Student: What surface does the binder cover on this target, a bacterial DUF7718 domain-containing protein?

Tutor: It covers a set of strands and their neighbouring loops, where hydrophobic side chains mix with polar and charged ones. Every structure and binding effect here is computed, not measured.

Student: Here is the target: MRKKKRKQKSRVNSDKRLTQYNLSTNNRITYVYEHLPNKNTTEIICVSLDIKIIDDWVTIIYYDSHHSGILHRHTRIAYNDDADIVDYDRVKRKGTWNKLLHWAIEDIKNNYLWYKRKFLRLNKPLLKDIEVEEY

And the starting nanobody: QVQLQESGGGLVQAGGSLRLSCAVSGISANEYYFYWYRQAPGKQRELVAIILFGGAKNYADSAKGRFTISRDNTKNTVYLQMDNLKPEDTAVYYCNALSTSGNYWGQGTQVTVSS

A model of the two together, with the target as the first chain:
């Protein structure tokens, strides 16, 4: 369109809200959502679990609603590529967006060690010589 | 000073390919979530692709299978590879970086796909 578009002082913090904190020393949760003026939330951008491997944070689980308005979960399969499993089952489907967001956050907070252990087990051949702290 | 500079846009025939780059300075690309958005004239800005920590990726339905987001931490650059382009992909494409430390937008790069 036009160059004038750039003079918008408040666009930096427009629609997205982000929270990130450690669940334990080597495990953290991040959640990002868009806030609509007339509703509390509209789309869940991500609710993710990161685990620390060596000096890097690796996202192993994340939820999003992906424009369709249906919350779903991505489970990373492999440490060395992008492969994941998309799961619509066992994911809350009914309720307000705030309830769905809360549910996804609580799922990660309550289950992150189970997700982590599963990921590490699936990748044992690649990670067998690497110390990955549980907490 | 944080800057996100998109490049690689231009005019391309339908079925063609383009690679957009988002050169990042003032922050480390591996410490931010990165997004590509696009906005066609008279339309709302829409999400195209996301890259998370450790390389996890997600795409809008309109981009899935045709577009690939990636990050090269040694060049501090985020890319959007766009294949099999269609006229409806015509838009200004924006790079966006998000973390607890900030939310930064690039100025955009024009992509025009002719039939």
């Amino acid at each position: 369109m036009r160059k004038k578009k750039r003079k918008q002082k408040s666009r930096v913090n427009s629609d997205k809200r982000l929270t990130q904190y450690n669940l334990s020393t080597n495990n953290r949760i991040t959640y990002v959502y868009e806030h609509l003026p007339n509703k509390n939330t509209t789309e869940i951008i991500c609710v993710s679990l990161d685990i620390k491997i060596i000096d890097d944070w690796v996202t192993i689980i994340y939820y999003d609603s992906h424009h369709s308005g249906i919350l779903h979960r991505h489970t990373r399969i492999a440490y060395n590529d992008d492969a994941d499993i998309v799961d619509y089952d066992r994911v809350k489907r009914k309720g307000t967006w705030n309830k769905l967001l809360h549910w996804a956050i609580e799922d990660i907070k309550n289950n992150y060690l189970w997700y982590k252990r599963k990921f590490l087990r699936l990748n044992k051949p690649l990670l067998k010589d690497i110390e990955v702290e549980e907490y | 000073q944080v800057q996100l500079q998109e490049s690689g846009g231009g005019l391309v025939q339908a079925g063609g390919s383009l690679r957009l780059s988002c050169a990042v300075s003032g922050i480390s690309a591996n410490e931010y979530y990165f997004y590509w958005y696009r906005q066609a004239p008279g339309k709302q800005r829409e999400l195209v692709a996301i890259i998370l920590f450790g390389g996890a990726k997600n795409y809008a339905d309109s981009a899935k299978g045709r577009f690939t987001i990636s990050r090269d931490n040694t060049k501090n650059t985020v890319y959007l590879q766009m294949d099999n382009l269609k006229p409806e992909d015509t838009a200004v494409y924006y790079c966006n970086a998000l973390s607890t430390s900030g939310n930064y937008w690039g100025q955009g790069t024009q992509v025009t796909v002719s039939s």

Numbering runs sequentially along each chain, without an antibody scheme. Is tyrosine in place of the binder's Asn58, in CDR2, expected to enhance or reduce affinity?

Tutor: The starting design has no reliable pose, so Asn58 has no assignable partners. The change is expected to reduce affinity. The pose stays uncertain, leaving no structural explanation.

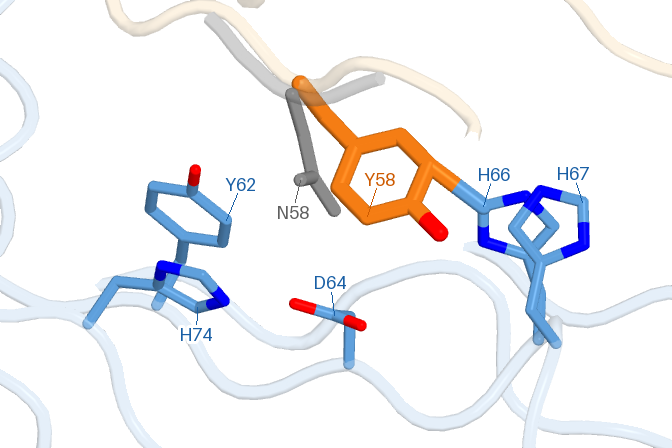
Tyrosine in place of Asn58 near the target's Tyr62 and Asp64, with the old side chain gray, the new one orange and target residues blue. These views use one predicted model apiece and draw its polar contacts as dashes; the text goes by what most predictions agree on, which may be fewer bonds.

Student: Claim: with aspartate in place of neighbouring Lys57, the design binds about as well as the parent. True or false?

Tutor: Probably false; it is predicted to bind worse, with some doubt. The charge reverses, but neither model is dependable enough to show whether that matters.

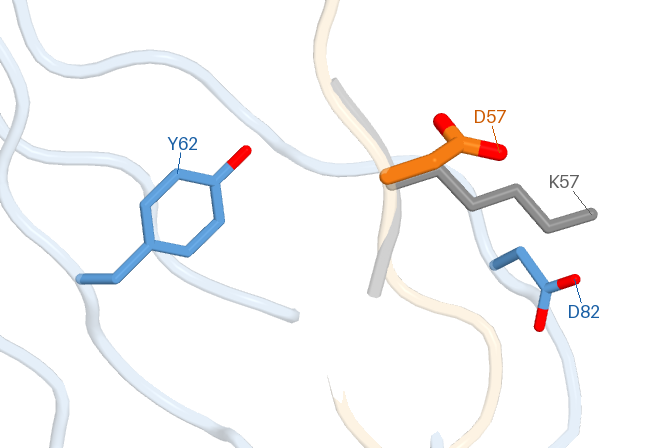
Aspartate in place of Lys57, near the target's Tyr62 and Asp82.

Student: Is glutamate in place of Phe53, also in CDR2, worth it?

Tutor: Probably not; binding is predicted to fall. An aromatic ring gives way to a charge, with contacts uncertain before and after.

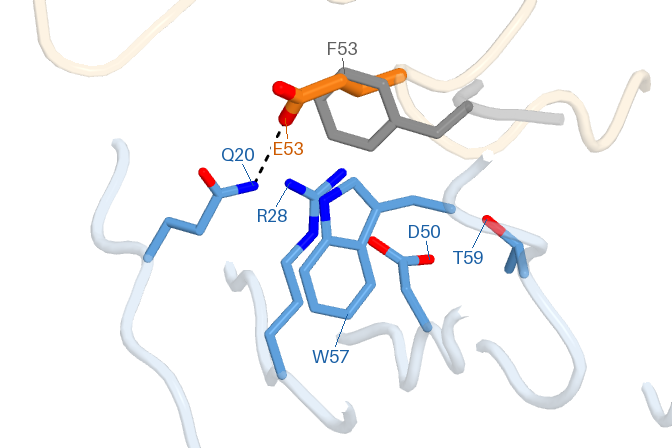
Glutamate in place of Phe53, near the target's Arg28 and Trp57.

Student: Would aspartate in place of Gly54, next along, mature affinity?

Tutor: No, it erodes predicted affinity. No trustworthy pose emerges, so the starting design remains the parent.

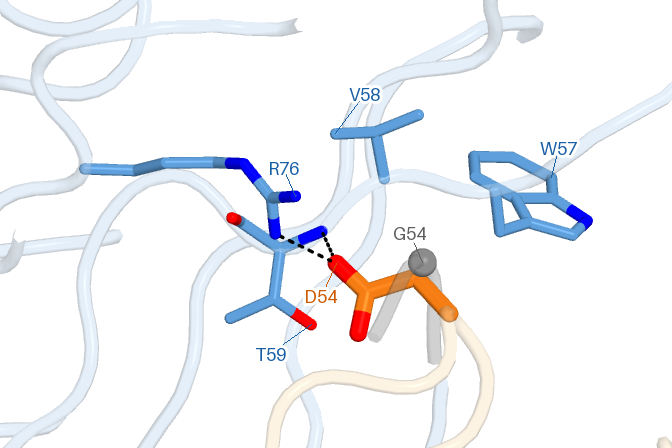
Aspartate in place of Gly54, near the target's Val58 and Arg76.

Student: Is a design with phenylalanine in place of Tyr35 in CDR1 and glutamate in place of Ser101 in CDR3 predicted to bind more strongly?

Tutor: Yes, far more strongly, and it becomes the parent. The pose is now credible: Phe35 rests against the target's Ile45, while Glu101 has no lasting partner. Losing a hydroxyl may suit that hydrophobic spot, but neither change can be credited alone.

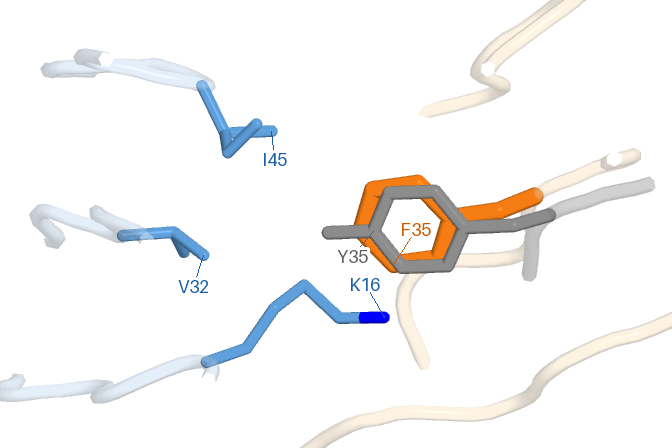
Phenylalanine in place of Tyr35, near the target's Lys16, Val32 and Ile45.

Student: Ala56 in CDR2 lies against the target's Thr59. Should glutamate in its place enhance or reduce affinity?

Tutor: It is expected to reduce it greatly. Glu56 forms a salt bridge with the target's Arg76, but the pose moves and the binder's Phe53 loses its backbone hydrogen bonds to the target's Thr59. Those may matter more than the new charge pair.

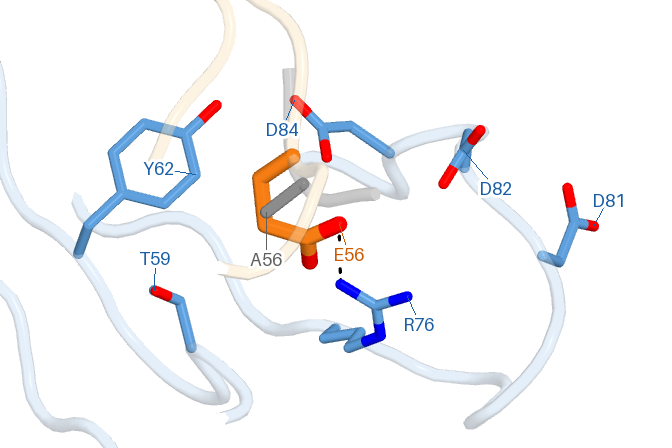
Glutamate in place of Ala56, near the target's Thr59 and Arg76.

Student: Gly54's backbone hydrogen-bonds to the target's Arg76. Claim: phenylalanine in its place leaves binding about equal. True or false?

Tutor: False; predicted binding is far worse. The bond survives and the ring meets the target's Asp56, Val58 and Tyr79, so contacts don't explain the drop. Perhaps this loop position needs a small residue.

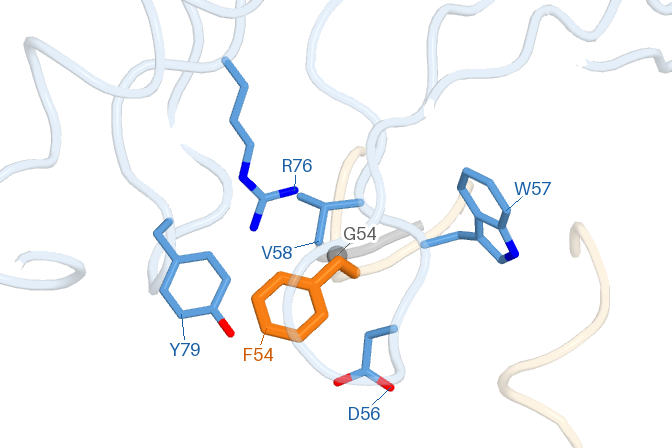
Phenylalanine in place of Gly54, near the target's Asp56, Val58 and Tyr79.

Student: Back to Ala56, against the target's Thr59. Is arginine in its place worthwhile?

Tutor: Probably not; a large fall in binding is predicted. Arg56 hydrogen-bonds to the target's backbone at Thr59 and Ala78, but the binder shifts and its Tyr33 loses a hydrogen bond to the target's Thr30. Both charges fare badly, suggesting that size is the trouble.

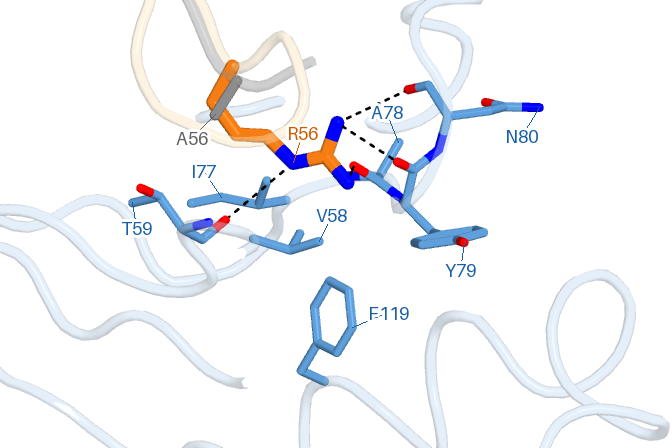
Arginine in place of Ala56, near the target's Thr59, Ile77 and Ala78.

Student: Phe53 touches the target's Trp57 and Val58, and its backbone bonds to Thr59. Would histidine in its place mature affinity?

Tutor: No, modelled affinity declines. His53 still touches Trp57 and hydrogen-bonds to the target's Arg28, but loses Val58 and the Thr59 bonds. A larger, more hydrophobic ring may hold that backbone in position better.

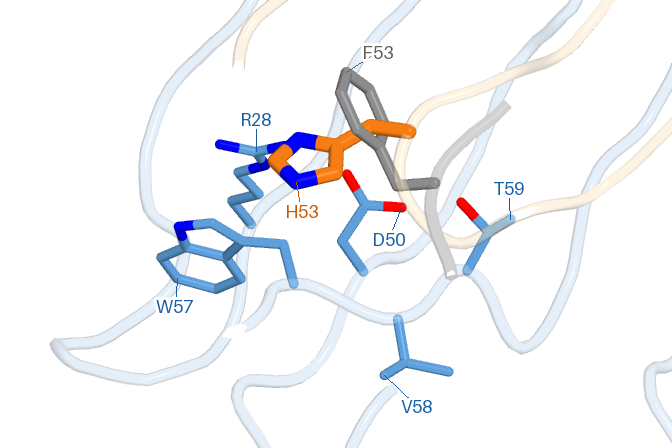
Histidine in place of Phe53, near the target's Arg28, Trp57 and Thr59.

Student: Phe53 and Ala56 both contact the target's Thr59. With valine in place of Phe53 and histidine in place of Ala56, is binding predicted to strengthen?

Tutor: No, it appears much weaker. Val53 only grazes the target's Arg28 and Trp57, without the Thr59 bonds. His56 reaches the target's Tyr62 and Val86, while the binder's Lys57 loses its backbone bond to Tyr62. Either change could be responsible.

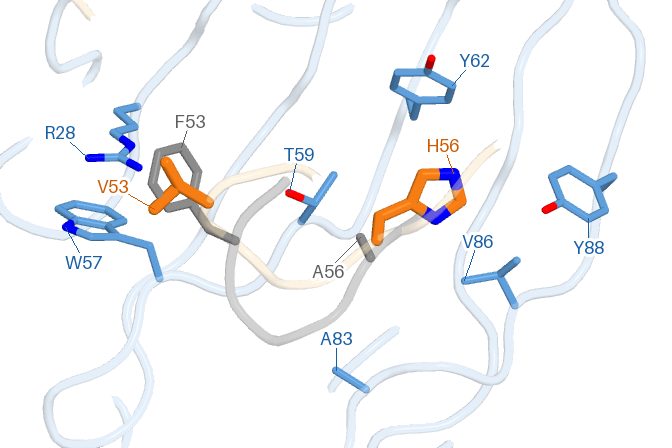
Valine in place of Phe53 and histidine in place of Ala56, near the target's Trp57, Thr59 and Tyr62.

Student: Leu52 in CDR2 nestles against the target's Cys46, Thr59 and Tyr62. Is methionine in its place likely to enhance or reduce affinity?

Tutor: It is expected to enhance it, and this becomes the parent. Met52 keeps the same partners, and the binder's Phe53 gains the target's Asp50, though some contacts elsewhere lapse, including Phe35's with Ile45. A flexible, unbranched chain may fit better, but the contacts don't settle it.

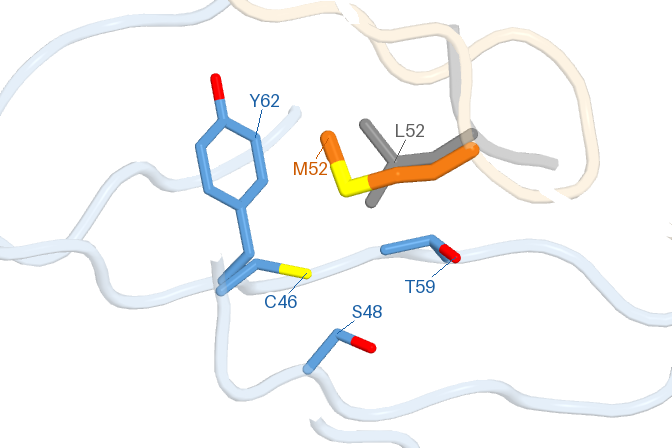
Methionine in place of Leu52, near the target's Cys46, Thr59 and Tyr62.

Student: Tyr59 in the binder's CDR2 makes a backbone hydrogen bond to the target's His67. Claim: with tryptophan in place of Tyr59, binding matches the parent's. True or false?

Tutor: True, they are predicted to bind about equally, and the parent stays. Trp59 merely brushes the target's His67 and Asp82, so the lost bond seems dispensable.

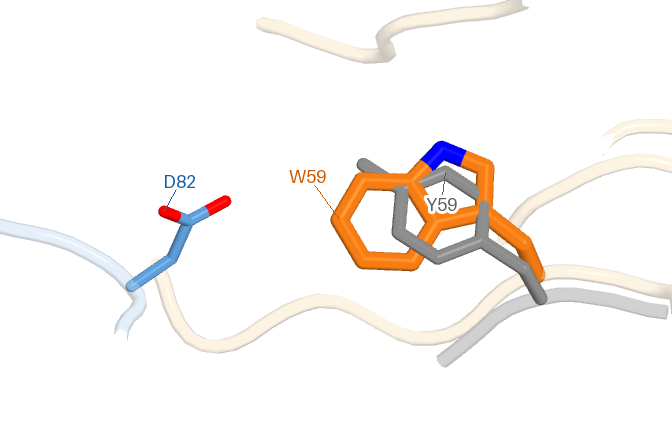
Tryptophan in place of Tyr59, near the target's Asp82.

Student: Phe35 now leans on the target's Lys16. Is tryptophan in its place worth having?

Tutor: Probably not; weaker binding is predicted. Trp35 adds contact with the target's Val32, but the pose shifts, suggesting the bigger ring is hard to accommodate.

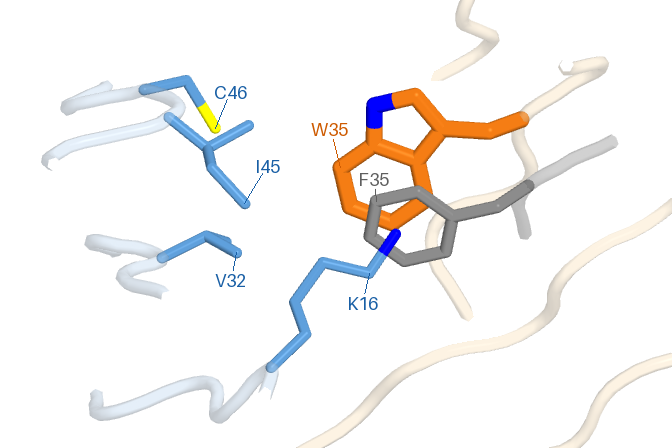
Tryptophan in place of Phe35, near the target's Lys16 and Val32.

Student: Would histidine in place of Tyr59, whose backbone bonds to the target's His67, mature affinity?

Tutor: No, predicted affinity stays flat, and the parent is kept. His59 makes no persistent contact, so this position probably contributes little.

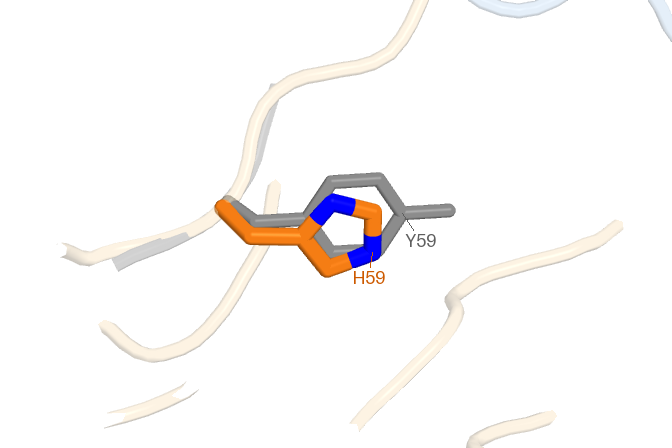
Histidine in place of Tyr59, with no target residue close enough to draw.

Student: Met52 touches the target's Cys46, Thr59 and Tyr62; Phe53 touches Asp50, Trp57 and Val58 and bonds to Thr59. Are isoleucine in place of Met52 and lysine in place of Phe53 together predicted to strengthen binding?

Tutor: No, it appears far weaker, and the pose becomes unreliable. Branching at one position or a charge replacing the ring at the other could disrupt packing; this design can't separate them.

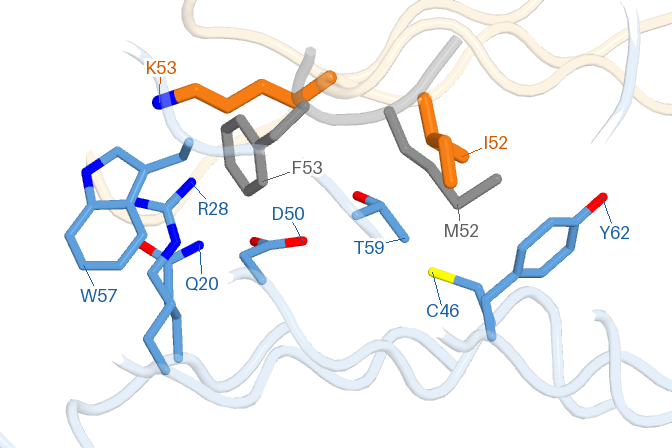
Isoleucine in place of Met52 and lysine in place of Phe53, near the target's Cys46, Asp50 and Thr59.

Student: Gly55 in CDR2 only skims the target's Arg76 and Asp81. Should tyrosine in its place enhance or reduce affinity?

Tutor: It is expected to enhance it, giving a new parent. Tyr55 lies along the target's loop at Tyr79, Asn80 and Asp81, and the binder's Asn30 gains a hydrogen bond to the target's Asp56. The added surface plausibly outweighs losing Gly54's bond to Arg76 and Phe53's contact with Trp57.

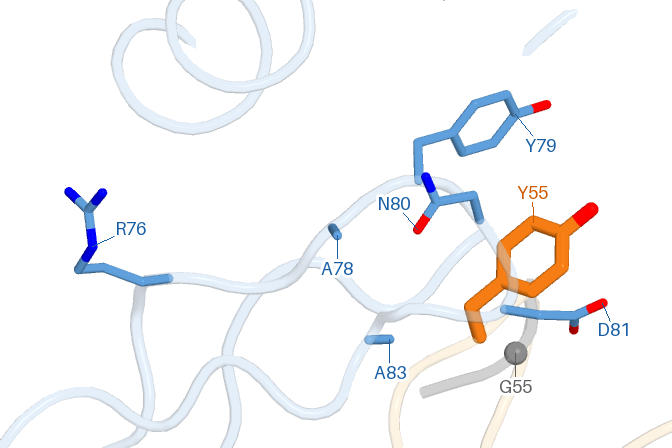
Tyrosine in place of Gly55, near the target's Tyr79, Asn80 and Asp81.

Student: Phe53 now touches the target's Thr30, Asp50 and Val58 and bonds to Thr59, while Gly54 grazes Trp57 and Val58. Claim: tyrosine in place of Phe53 with alanine in place of Gly54 leaves binding about equal. True or false?

Tutor: True, the predictions are about equal, so the parent stands. Tyr53 keeps those contacts and adds a hydrogen bond to the target's Gln20, while Ala54 rests on Val58. The pair seems tolerated, perhaps because the ring and its neighbour's small size are preserved.

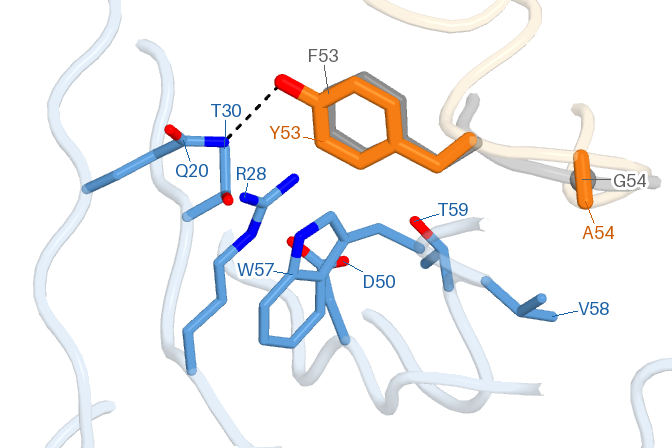
Tyrosine in place of Phe53 and alanine in place of Gly54, near the target's Gln20, Val58 and Thr59.

Student: Which design is best overall?

Tutor: The one carrying Phe35, Met52, Tyr55 and Glu101, predicted to bind far better than the start, with a confidently modelled interface: QVQLQESGGGLVQAGGSLRLSCAVSGISANEYYFFWYRQAPGKQRELVAIIMFGYAKNYADSAKGRFTISRDNTKNTVYLQMDNLKPEDTAVYYCNALSTEGNYWGQGTQVTVSS

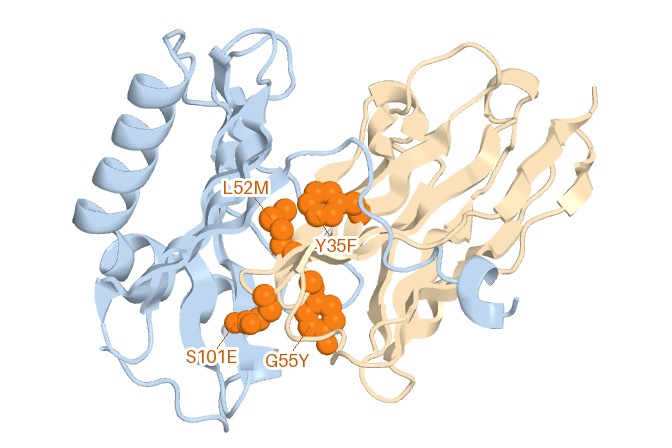
The final complex, with the target pale blue, the binder pale orange and changed side chains as orange spheres.

Student: So what does this target want from a binder?

Tutor: The predictions favor a CDR2 with methionine at 52 against the target's Thr59 and Tyr62, phenylalanine or perhaps tyrosine at 53 with backbone bonds to Thr59, and tyrosine at 55 along the loop around Asn80. Positions 54 and 56 do best small, while 59 accepts different rings.

In CDR1 they favor phenylalanine over tryptophan at 35, beside the target's Lys16. The binder's Tyr33 and Leu98 cover the target's Leu18 and Val32, and its Tyr37 and Asn96 hydrogen-bond to Lys16, though these four are never varied.

The predictions argue against bulk or charge at binder positions 54 and 56, smaller or charged residues at 53, and new contacts that come at the cost of the backbone pairing with the target's Thr59.